Nanobody substitutions against an HTH domain-containing protein from Haloarchaeobius

The target is an HTH (helix-turn-helix) domain-containing protein from Haloarchaeobius, possibly one domain of the full protein, and the binder is a nanobody; residues are numbered sequentially along each chain.

Target: MAPTDSHPTDTRTAELWVRSHSPFGAAPERATVLDSLETLEEAGYFDDVAARLWGKRVGLSTMAARTEEGTEILDRVTDFRTWAERNDATIDQFFEKRMMDSQLVNESYLVQELPTLALAEYENGEVVHVAPCIIDGTLQTVEDRVATIEADAEGEIAQRELAPASVR

Starting binder: DVQLVESGGGLVQPGGSLRLSCAASESIMKSTPLAWYRQGPGEQRELVAVISRRGGTGYADSVKGRFTISRDNAKNMVYLLMSNLRPEDTAVYYCNRLFQTPWGQGTQVTVSS

Structure prediction before any mutation:
């Protein structure tokens, strides 16, 4: 695998996951996140930036939980947990599994809870970062991670601007 | 030009289809992701579909497979094609820049037999 950051042949993508059903009004911090990511896409730092929506939870054992959308989301969470394990990060507080009671069928079932906002970054199709997370006991929010990405991108952009003058 | 104008709502039977339209400006179409929201009776506003400036789309689980968001940059229009409508889709539908205010008047969609 090629080194990360500044490798010109790497495909770098991002997914911003947003909860579709919550008390939304103006949310300046959230608006800044997507705008920042799309600006980075326009500048060429990301090859693609996608906004994805999810609900508050996905049931793990119900027929409704087995939809194509539910399966895709659960596969993502599995990939995120794999990333966290490999990188000594913790995401479990933001992706809890809980037992719920169904009032419709009077049964208990297991659900995967999902955060209101999450950012996943990929290089060559593999997860390279997930936010929110806890690393070394420190919470990294989506907003924190975007700030780090912006700083990294500024370094890459500065290196491009040192290219031969004939290109300018 | 900062206003987004929704149209195309109406009364439709369950299982029916309807296409909503959102008139925007060139500057809005080029500068920000666009979204459809809805607010049903007694409910909080819900984000139902988003389309990025590059045309990538996302949908809430409740509408995925039934609703399609699209954009026409030449006409400065965003659309929401709604199919297989259900009574729970009854709401005022709003078009807006993602995560932004203010809201337009919206367009009422009523699904009833």

Every structure here is modelled and every change in binding comes from a computational model scoring the predicted interfaces, so nothing below has been measured.

1. The first mutant changes the starting design, which is the first running best, at three places: V50Y and R53H in CDR2, and F99G in CDR3. Judged against the running best, this trio is predicted to confer diminished binding to the target, and the starting design stands. The model settles on no reliable placement for either binder, so there are no contacts to compare at any of the three positions. The contacts therefore cannot explain the result, and none of the three substitutions can be singled out.

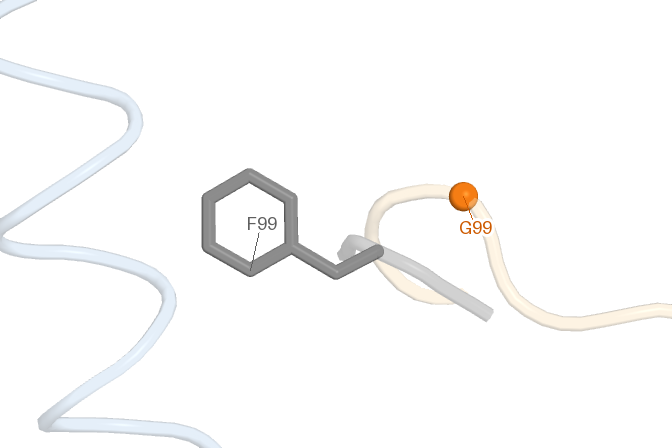
F99G in CDR3, with the old side chain in gray, the new one in orange and the target in blue; no target residue lies close enough to be drawn. The close-ups each come from a single predicted structure, whose polar contacts are dashed; the discussion ignores those that don't recur across predictions.

2. The next mutant carries a single substitution in CDR2, G58S. Carrying G58S, the binder is probably a much stronger binder than the running best, and it becomes the new one. G58 has no dependable modelled contact to describe, while the side chain of S58 hydrogen-bonds to the backbone of the target's A51. Glycine has no side chain to offer such a bond, so the serine hydroxyl is a plausible source of the predicted gain.

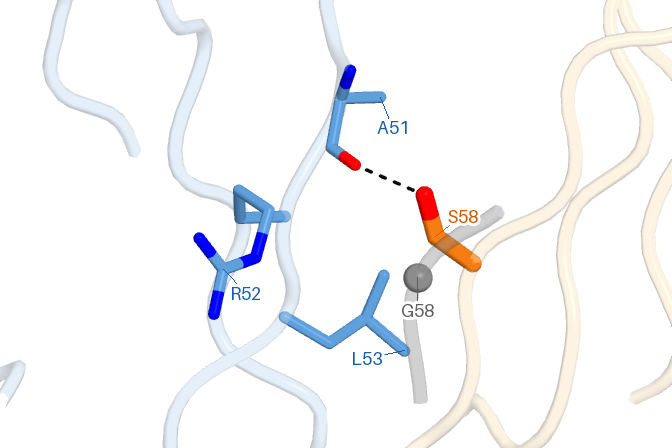
G58S in CDR2, drawn with the target's A51, R52 and L53.

3. This mutant changes CDR1 with T32H. It seems that the T32H variant binds the target far less strongly than the running best, so by this prediction the substitution is dropped. T32 makes no steady contact with the target beforehand, and H32 only grazes the target's D35. That small difference does not account for so large a predicted loss, and the cause stays open.

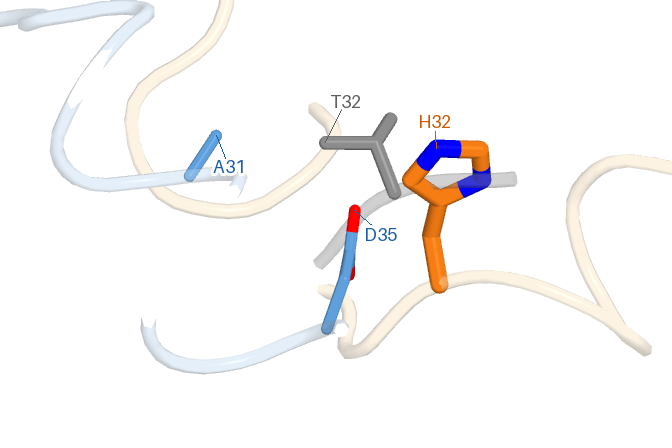
T32H in CDR1, drawn with the target's A31 and D35.

4. The fourth mutant returns to CDR2 with S58T. Judged against the running best, S58T is predicted to confer greatly diminished binding to the target, and S58 stays. The hydrogen bond from S58 to the backbone of the target's A51 goes, along with any trustworthy pose. Threonine keeps the hydroxyl but adds a methyl group, so the likely inference is that there is little spare room here.

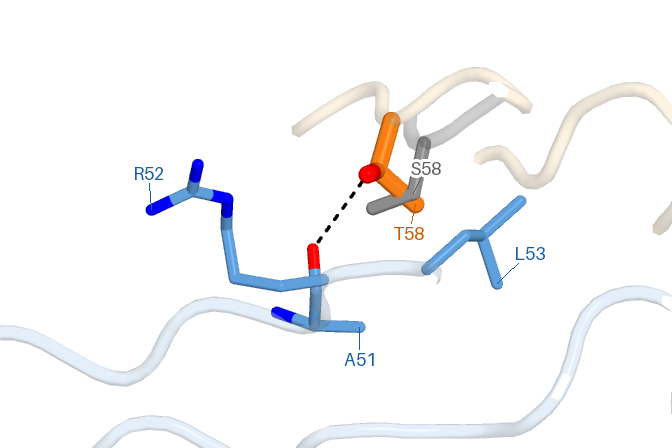
S58T in CDR2, drawn with the target's A51, R52 and L53.

5. Here the substitution is Q100H, in CDR3. Carrying Q100H, the binder is probably a stronger binder than the running best, by a clear but not dramatic margin, and H100 is carried forward. Residue 100 packs against the target's A31 both before and after, so its own contact hardly changes. The differences lie in other parts of the binder: V50 now packs against the target's A51, the S52 side chain hydrogen-bonds to that residue's backbone, and E46 gives up its packing on the target's S20. The predicted gain may come from this closer engagement by CDR2 more than from the histidine itself.

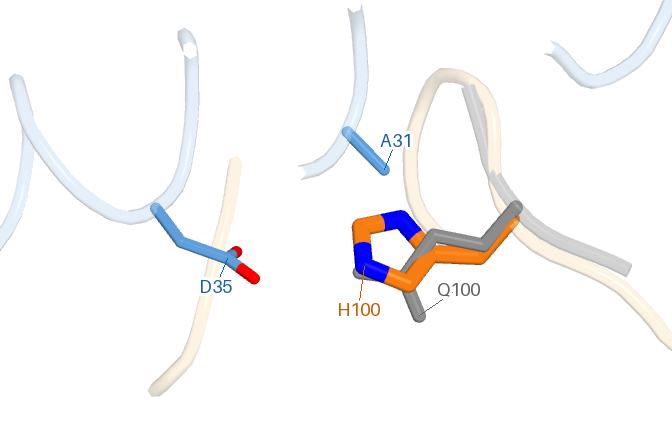
Q100H in CDR3, with the old binder laid onto the new pose, drawn with the target's A31 and D35.

6. The next mutant carries S31G in CDR1. It seems that the S31G variant binds the target far less strongly than the running best, so the prediction leaves S31 in place. Residue 31 only brushes the target's E38 with either side chain. Elsewhere, V50 and S52 lose their contacts with the target's A51, while Y37 and L47 turn to the target's F24. The loss probably reflects that wider shift, since the direct contact is almost unchanged.

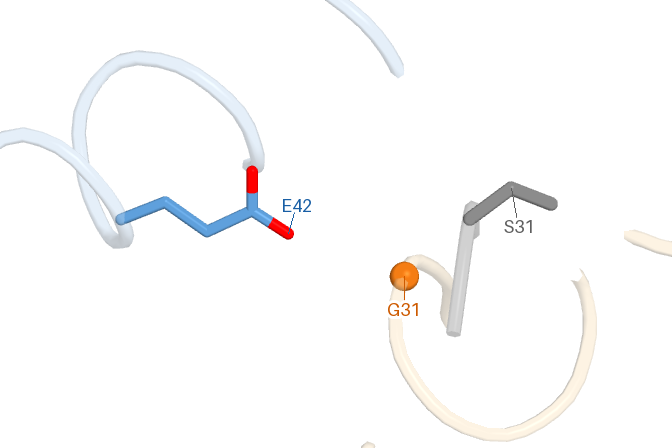
S31G in CDR1, drawn with the target's E42.

7. This mutant carries R54H in CDR2. Judged against the running best, R54H is predicted to confer no real change in binding to the target, and R54 is kept. R54 packs against the target's E41 and forms a salt bridge with it; H54 hydrogen-bonds to the same residue. T32 also gains a hydrogen bond to the target's E38, while S52 loses its bond to the backbone of A51. Histidine is polar enough to keep a link to the acidic E41, which may be why the substitution costs so little.

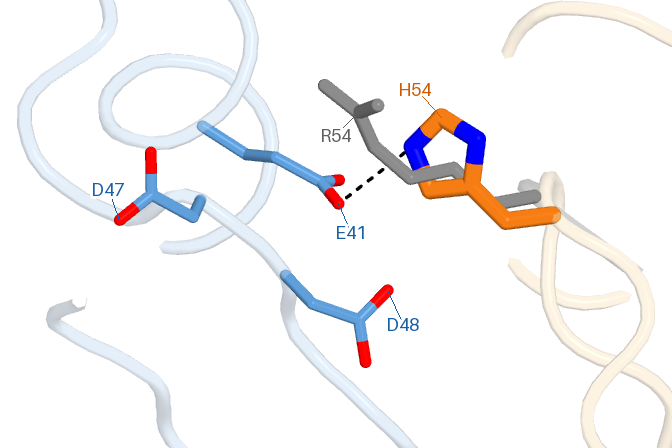
R54H in CDR2, drawn with the target's E41, D47 and D48.

8. Three substitutions come together here: S58P and Y59R in CDR2, and F99L in CDR3. Carrying them, the binder is probably a much weaker binder than the running best, and none is kept. In the running best, S58 packs on the target's R52 and hydrogen-bonds to the backbone of L53, Y59 lightly touches L53, and F99 packs among V18, R30, A31 and L34 while sharing a backbone-to-backbone hydrogen bond with A27. The mutant has no trustworthy pose. Proline lacks the serine hydroxyl and leucine lacks the aromatic ring, so either could contribute, but the trio does not show which matters.

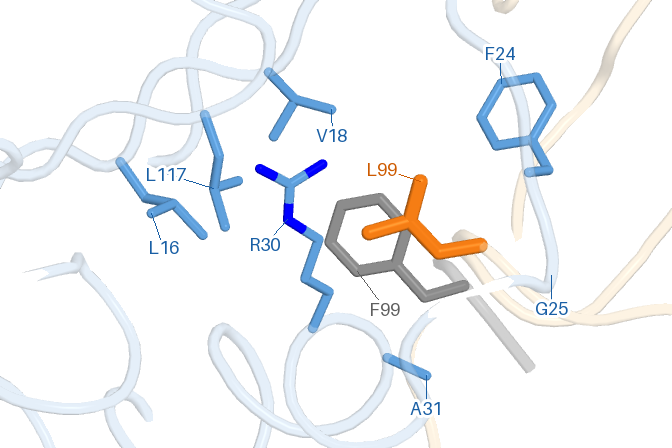
F99L in CDR3, drawn with the target's L16, V18, F24, G25, R30, A31 and L117.

9. This mutant carries L34M in CDR1, at the binder's own L34 and not the target residue of the same name. It seems that the L34M variant binds the target about as strongly as the running best, and this predicted tie leaves the leucine in place. Neither side chain makes a steady contact with the target. Both are hydrophobic and similar in size, which fits the lack of any effect.

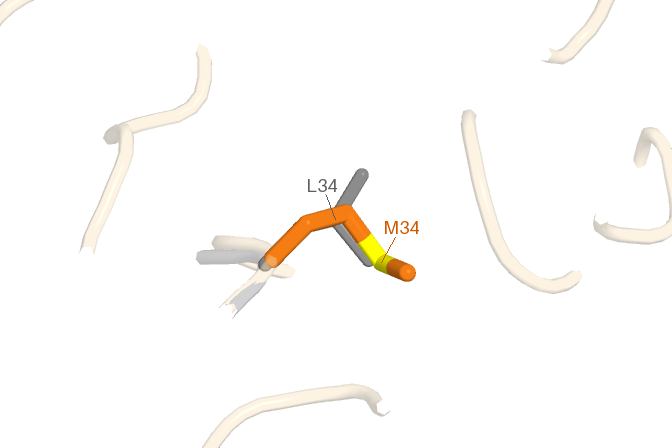
L34M in the binder's CDR1; no target residue lies close enough to be drawn.

10. The tenth mutant carries S58G, which puts the original glycine back in CDR2. Judged against the running best, S58G is predicted to confer greatly diminished binding to the target, so serine stays. S58 packs on the target's R52 and hydrogen-bonds to the backbone of L53; G58 only skims A51 and L53. S52 also loses its hydrogen bond to the backbone of A51. The missing side chain is the likely reason, in keeping with the effect of G58S earlier.

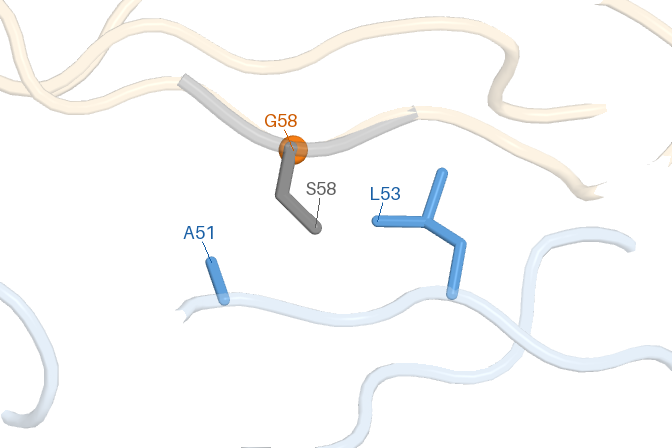
S58G in CDR2, with the old binder laid onto the new pose, drawn with the target's A51 and L53.

11. Here CDR1 carries T32S. Carrying T32S, the binder is probably no different a binder from the running best, and T32 remains. Both side chains lie at the edge of the target's D35 and E38 without firm contact. Serine keeps threonine's hydroxyl and is only slightly smaller, so a neutral prediction is unsurprising.

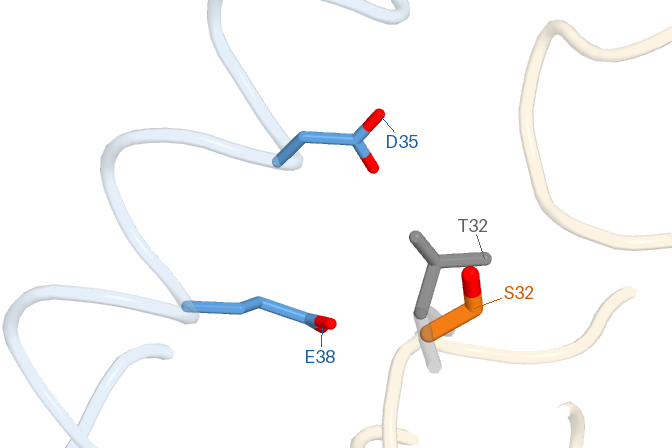
T32S in CDR1, drawn with the target's D35 and E38.

12. This mutant carries F99Y in CDR3. It seems that the F99Y variant binds the target far less strongly than the running best, and on that prediction phenylalanine is retained. Y99 still packs on the target's V18, R30, A31 and L34 and adds F24, but the backbone-to-backbone bond with A27 is gone, as are the contacts of V50 and S52 with A51. Tyrosine keeps the ring but adds a polar hydroxyl, which may sit poorly in a largely hydrophobic site.

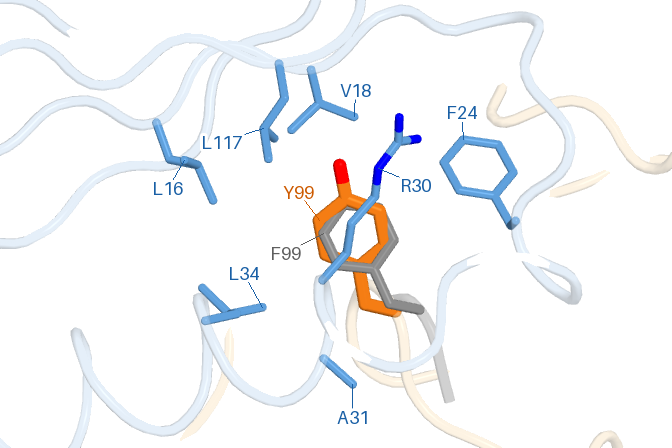
F99Y in CDR3, drawn with the target's L16, V18, F24, R30, A31, L34 and L117.

13. The substitution here is R54A, in CDR2. Judged against the running best, R54A is predicted to confer greatly diminished binding to the target, and R54 stays. The arginine's packing and salt bridge with the target's E41 have no replacement, and the pose is no longer reliable. Alanine can neither carry charge nor hydrogen-bond through its side chain, whereas the tolerated histidine can still do the latter.

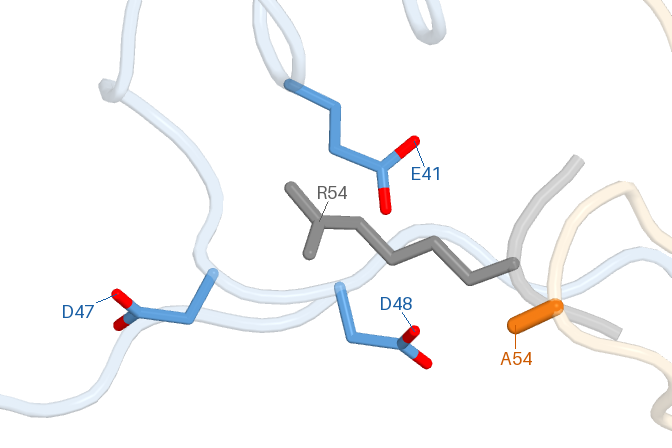
R54A in CDR2, drawn with the target's E41, D47 and D48.

14. Three substitutions are combined in this mutant: T32Y in CDR1, with S52Q and S58M in CDR2. Carrying all three, the binder is probably a much weaker binder than the running best, and none is kept. Beforehand, T32 brushes the target's D35 and E38, S52 hydrogen-bonds to the backbone of A51, and S58 packs on R52 and bonds to the backbone of L53. Afterwards no dependable pose remains. All three new side chains are larger, so crowding is a reasonable suspicion, but the blame cannot be divided.

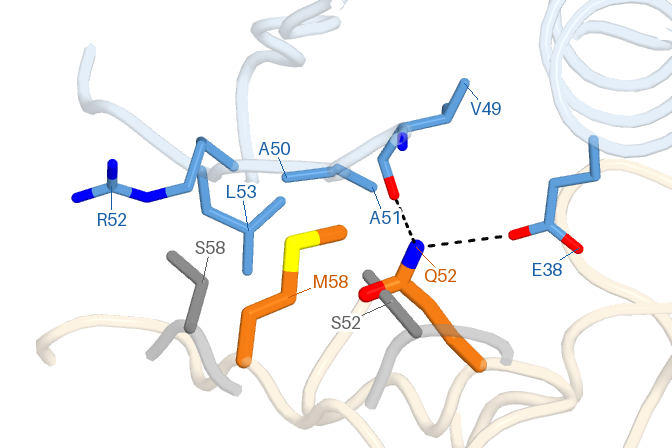
S52Q and S58M in CDR2, drawn with the target's E38, V49, A50, A51, R52 and L53.

15. This mutant carries Y59I in CDR2. It seems that the Y59I variant binds the target about as strongly as the running best, and with no predicted gain the tyrosine stays. Residue 59 makes only slight contact with the target's L53 in either form. R97 picks up a salt bridge with the target's D35, yet the predicted binding does not move. A position this peripheral probably has little influence.

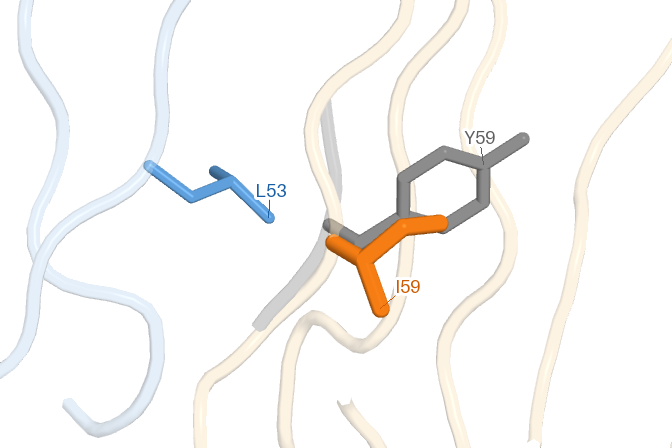
Y59I in CDR2, drawn with the target's L53.

16. The next mutant combines S31G and P33I in CDR1 with G56T in CDR2. Judged against the running best, the trio is predicted to confer greatly improved binding to the target, and all three are carried forward. G31 still only brushes the target's E38. P33 packs on L34, E38 and A51, while I33 packs on L34, A50 and A51; T56 packs on A50, where G56 has no steady contact. S52 now packs on A50 instead of bonding to the backbone of A51, R54 no longer packs on E41, and R97 forms salt bridges with D35 and E38. More hydrophobic packing around A50 is a plausible reason. S31G alone is predicted to be harmful in the earlier background, but the shares of P33I and G56T remain unresolved.

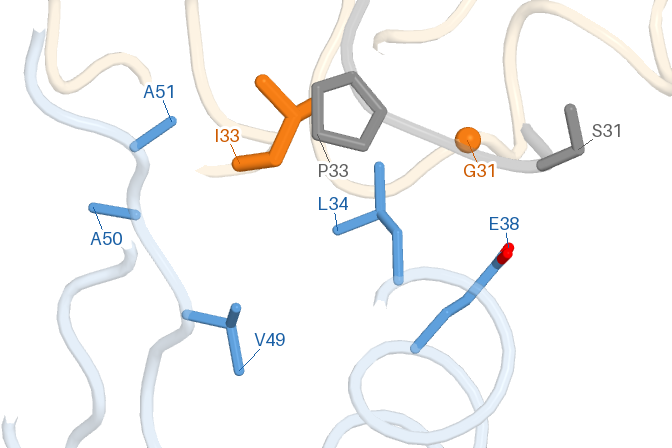
S31G and P33I in CDR1, drawn with the target's L34, E38, V49, A50 and A51.

17. T32H returns in CDR1, now in the new background. Carrying T32H, the binder is probably no different a binder from the running best, and T32 is kept. T32 packs on the target's E38; H32 does too, and adds a hydrogen bond to it. I33 gains a backbone hydrogen bond to E38 and packing on V49 but leaves L34, and Y37 reaches F24. Meanwhile L47 loses V18 and R97 loses its salt bridge with E38. These gains and losses may roughly cancel.

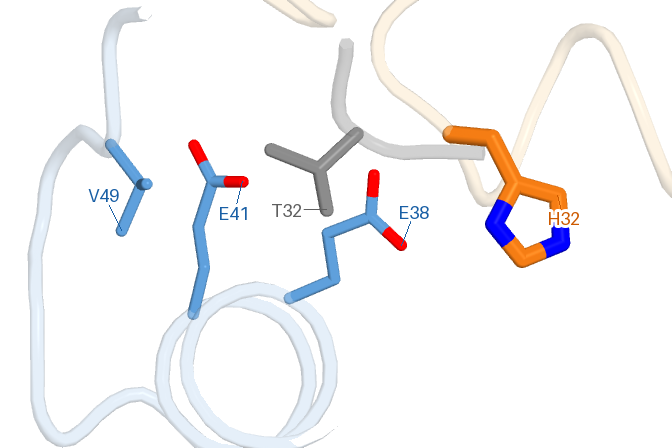
T32H in CDR1, drawn with the target's E38, E41 and V49.

18. This mutant joins I33L in CDR1 to S52T and R54I in CDR2. It seems that the combined variant binds the target far less strongly than the running best, and the prediction keeps all three original residues. L33 still packs on the target's L34 and A51 and gains a backbone hydrogen bond to E38, but leaves A50. T52 keeps its packing on A50, while T56 loses its own. R54 packs on D48, forms a salt bridge with it and hydrogen-bonds to the backbone of D47; I54 keeps only the packing. Loss of the positive charge beside acidic residues is a likely contributor, though the three changes are not separated.

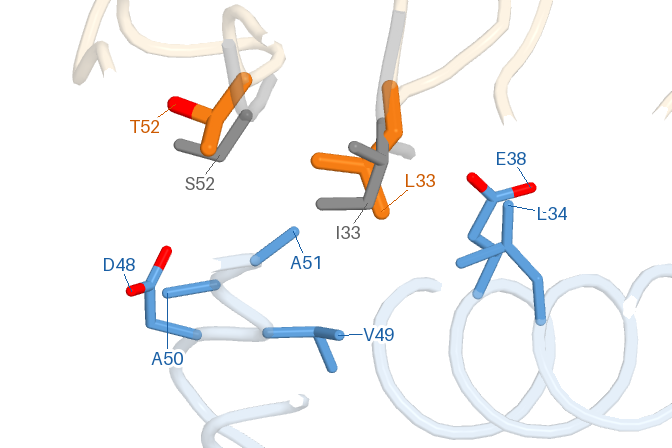
I33L in CDR1 and S52T in CDR2, drawn with the target's L34, E38, D48, V49, A50 and A51.

The best design overall is the one that enters this last comparison, carrying S31G, P33I, G56T, G58S and Q100H. It is predicted to bind far more strongly than the starting design, and its modelled pose is a confident one.

Final binder: DVQLVESGGGLVQPGGSLRLSCAASESIMKGTILAWYRQGPGEQRELVAVISRRGTTSYADSVKGRFTISRDNAKNMVYLLMSNLRPEDTAVYYCNRLFHTPWGQGTQVTVSS

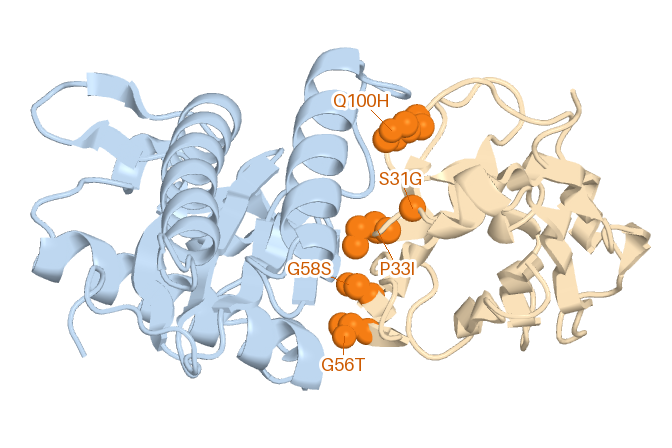
The whole final complex, with the target in pale blue, the binder in pale orange and the side chains that differ from the start as orange spheres.

What the predictions favor on this target is a hydrophobic core ringed by positive charge. At the core, F99 packs among the target's L16, V18, R30, A31, L34 and L117. Phenylalanine is the side chain to keep: tyrosine alone is predicted to be costly, and glycine and leucine appear only in losing combinations. I33 and T56 pack near A50, and the predictions favor keeping them together, since neither has been tested alone. V50 and L47 add further hydrophobic contact.

Position 58 wants serine, small and able to hydrogen-bond. Glycine and threonine each fail there alone, and proline and methionine fail in company. S52 is best left small, although its replacements have been tried only alongside other changes.

Around the core, the target's acidic residues favor basic partners. R53 meets E38, E41 and E42, R97 meets D35 and E38, and K64 meets E69. R54 meets D48; histidine is tolerated there in the earlier background, alanine is not, and isoleucine fails in a combination. H100 is preferred to glutamine and also hydrogen-bonds to D35. The binder's D61 sits near E69 with like charge, an untested spot worth examining.

Positions 34 and 59 tolerate the single changes tried. Position 32 accepts serine, and accepts histidine only in the later background, so lessons there, as at position 31, depend on the surrounding sequence. Above all, the predictions advise against removing charge at 54, altering the ring at 99 or changing the serine at 58.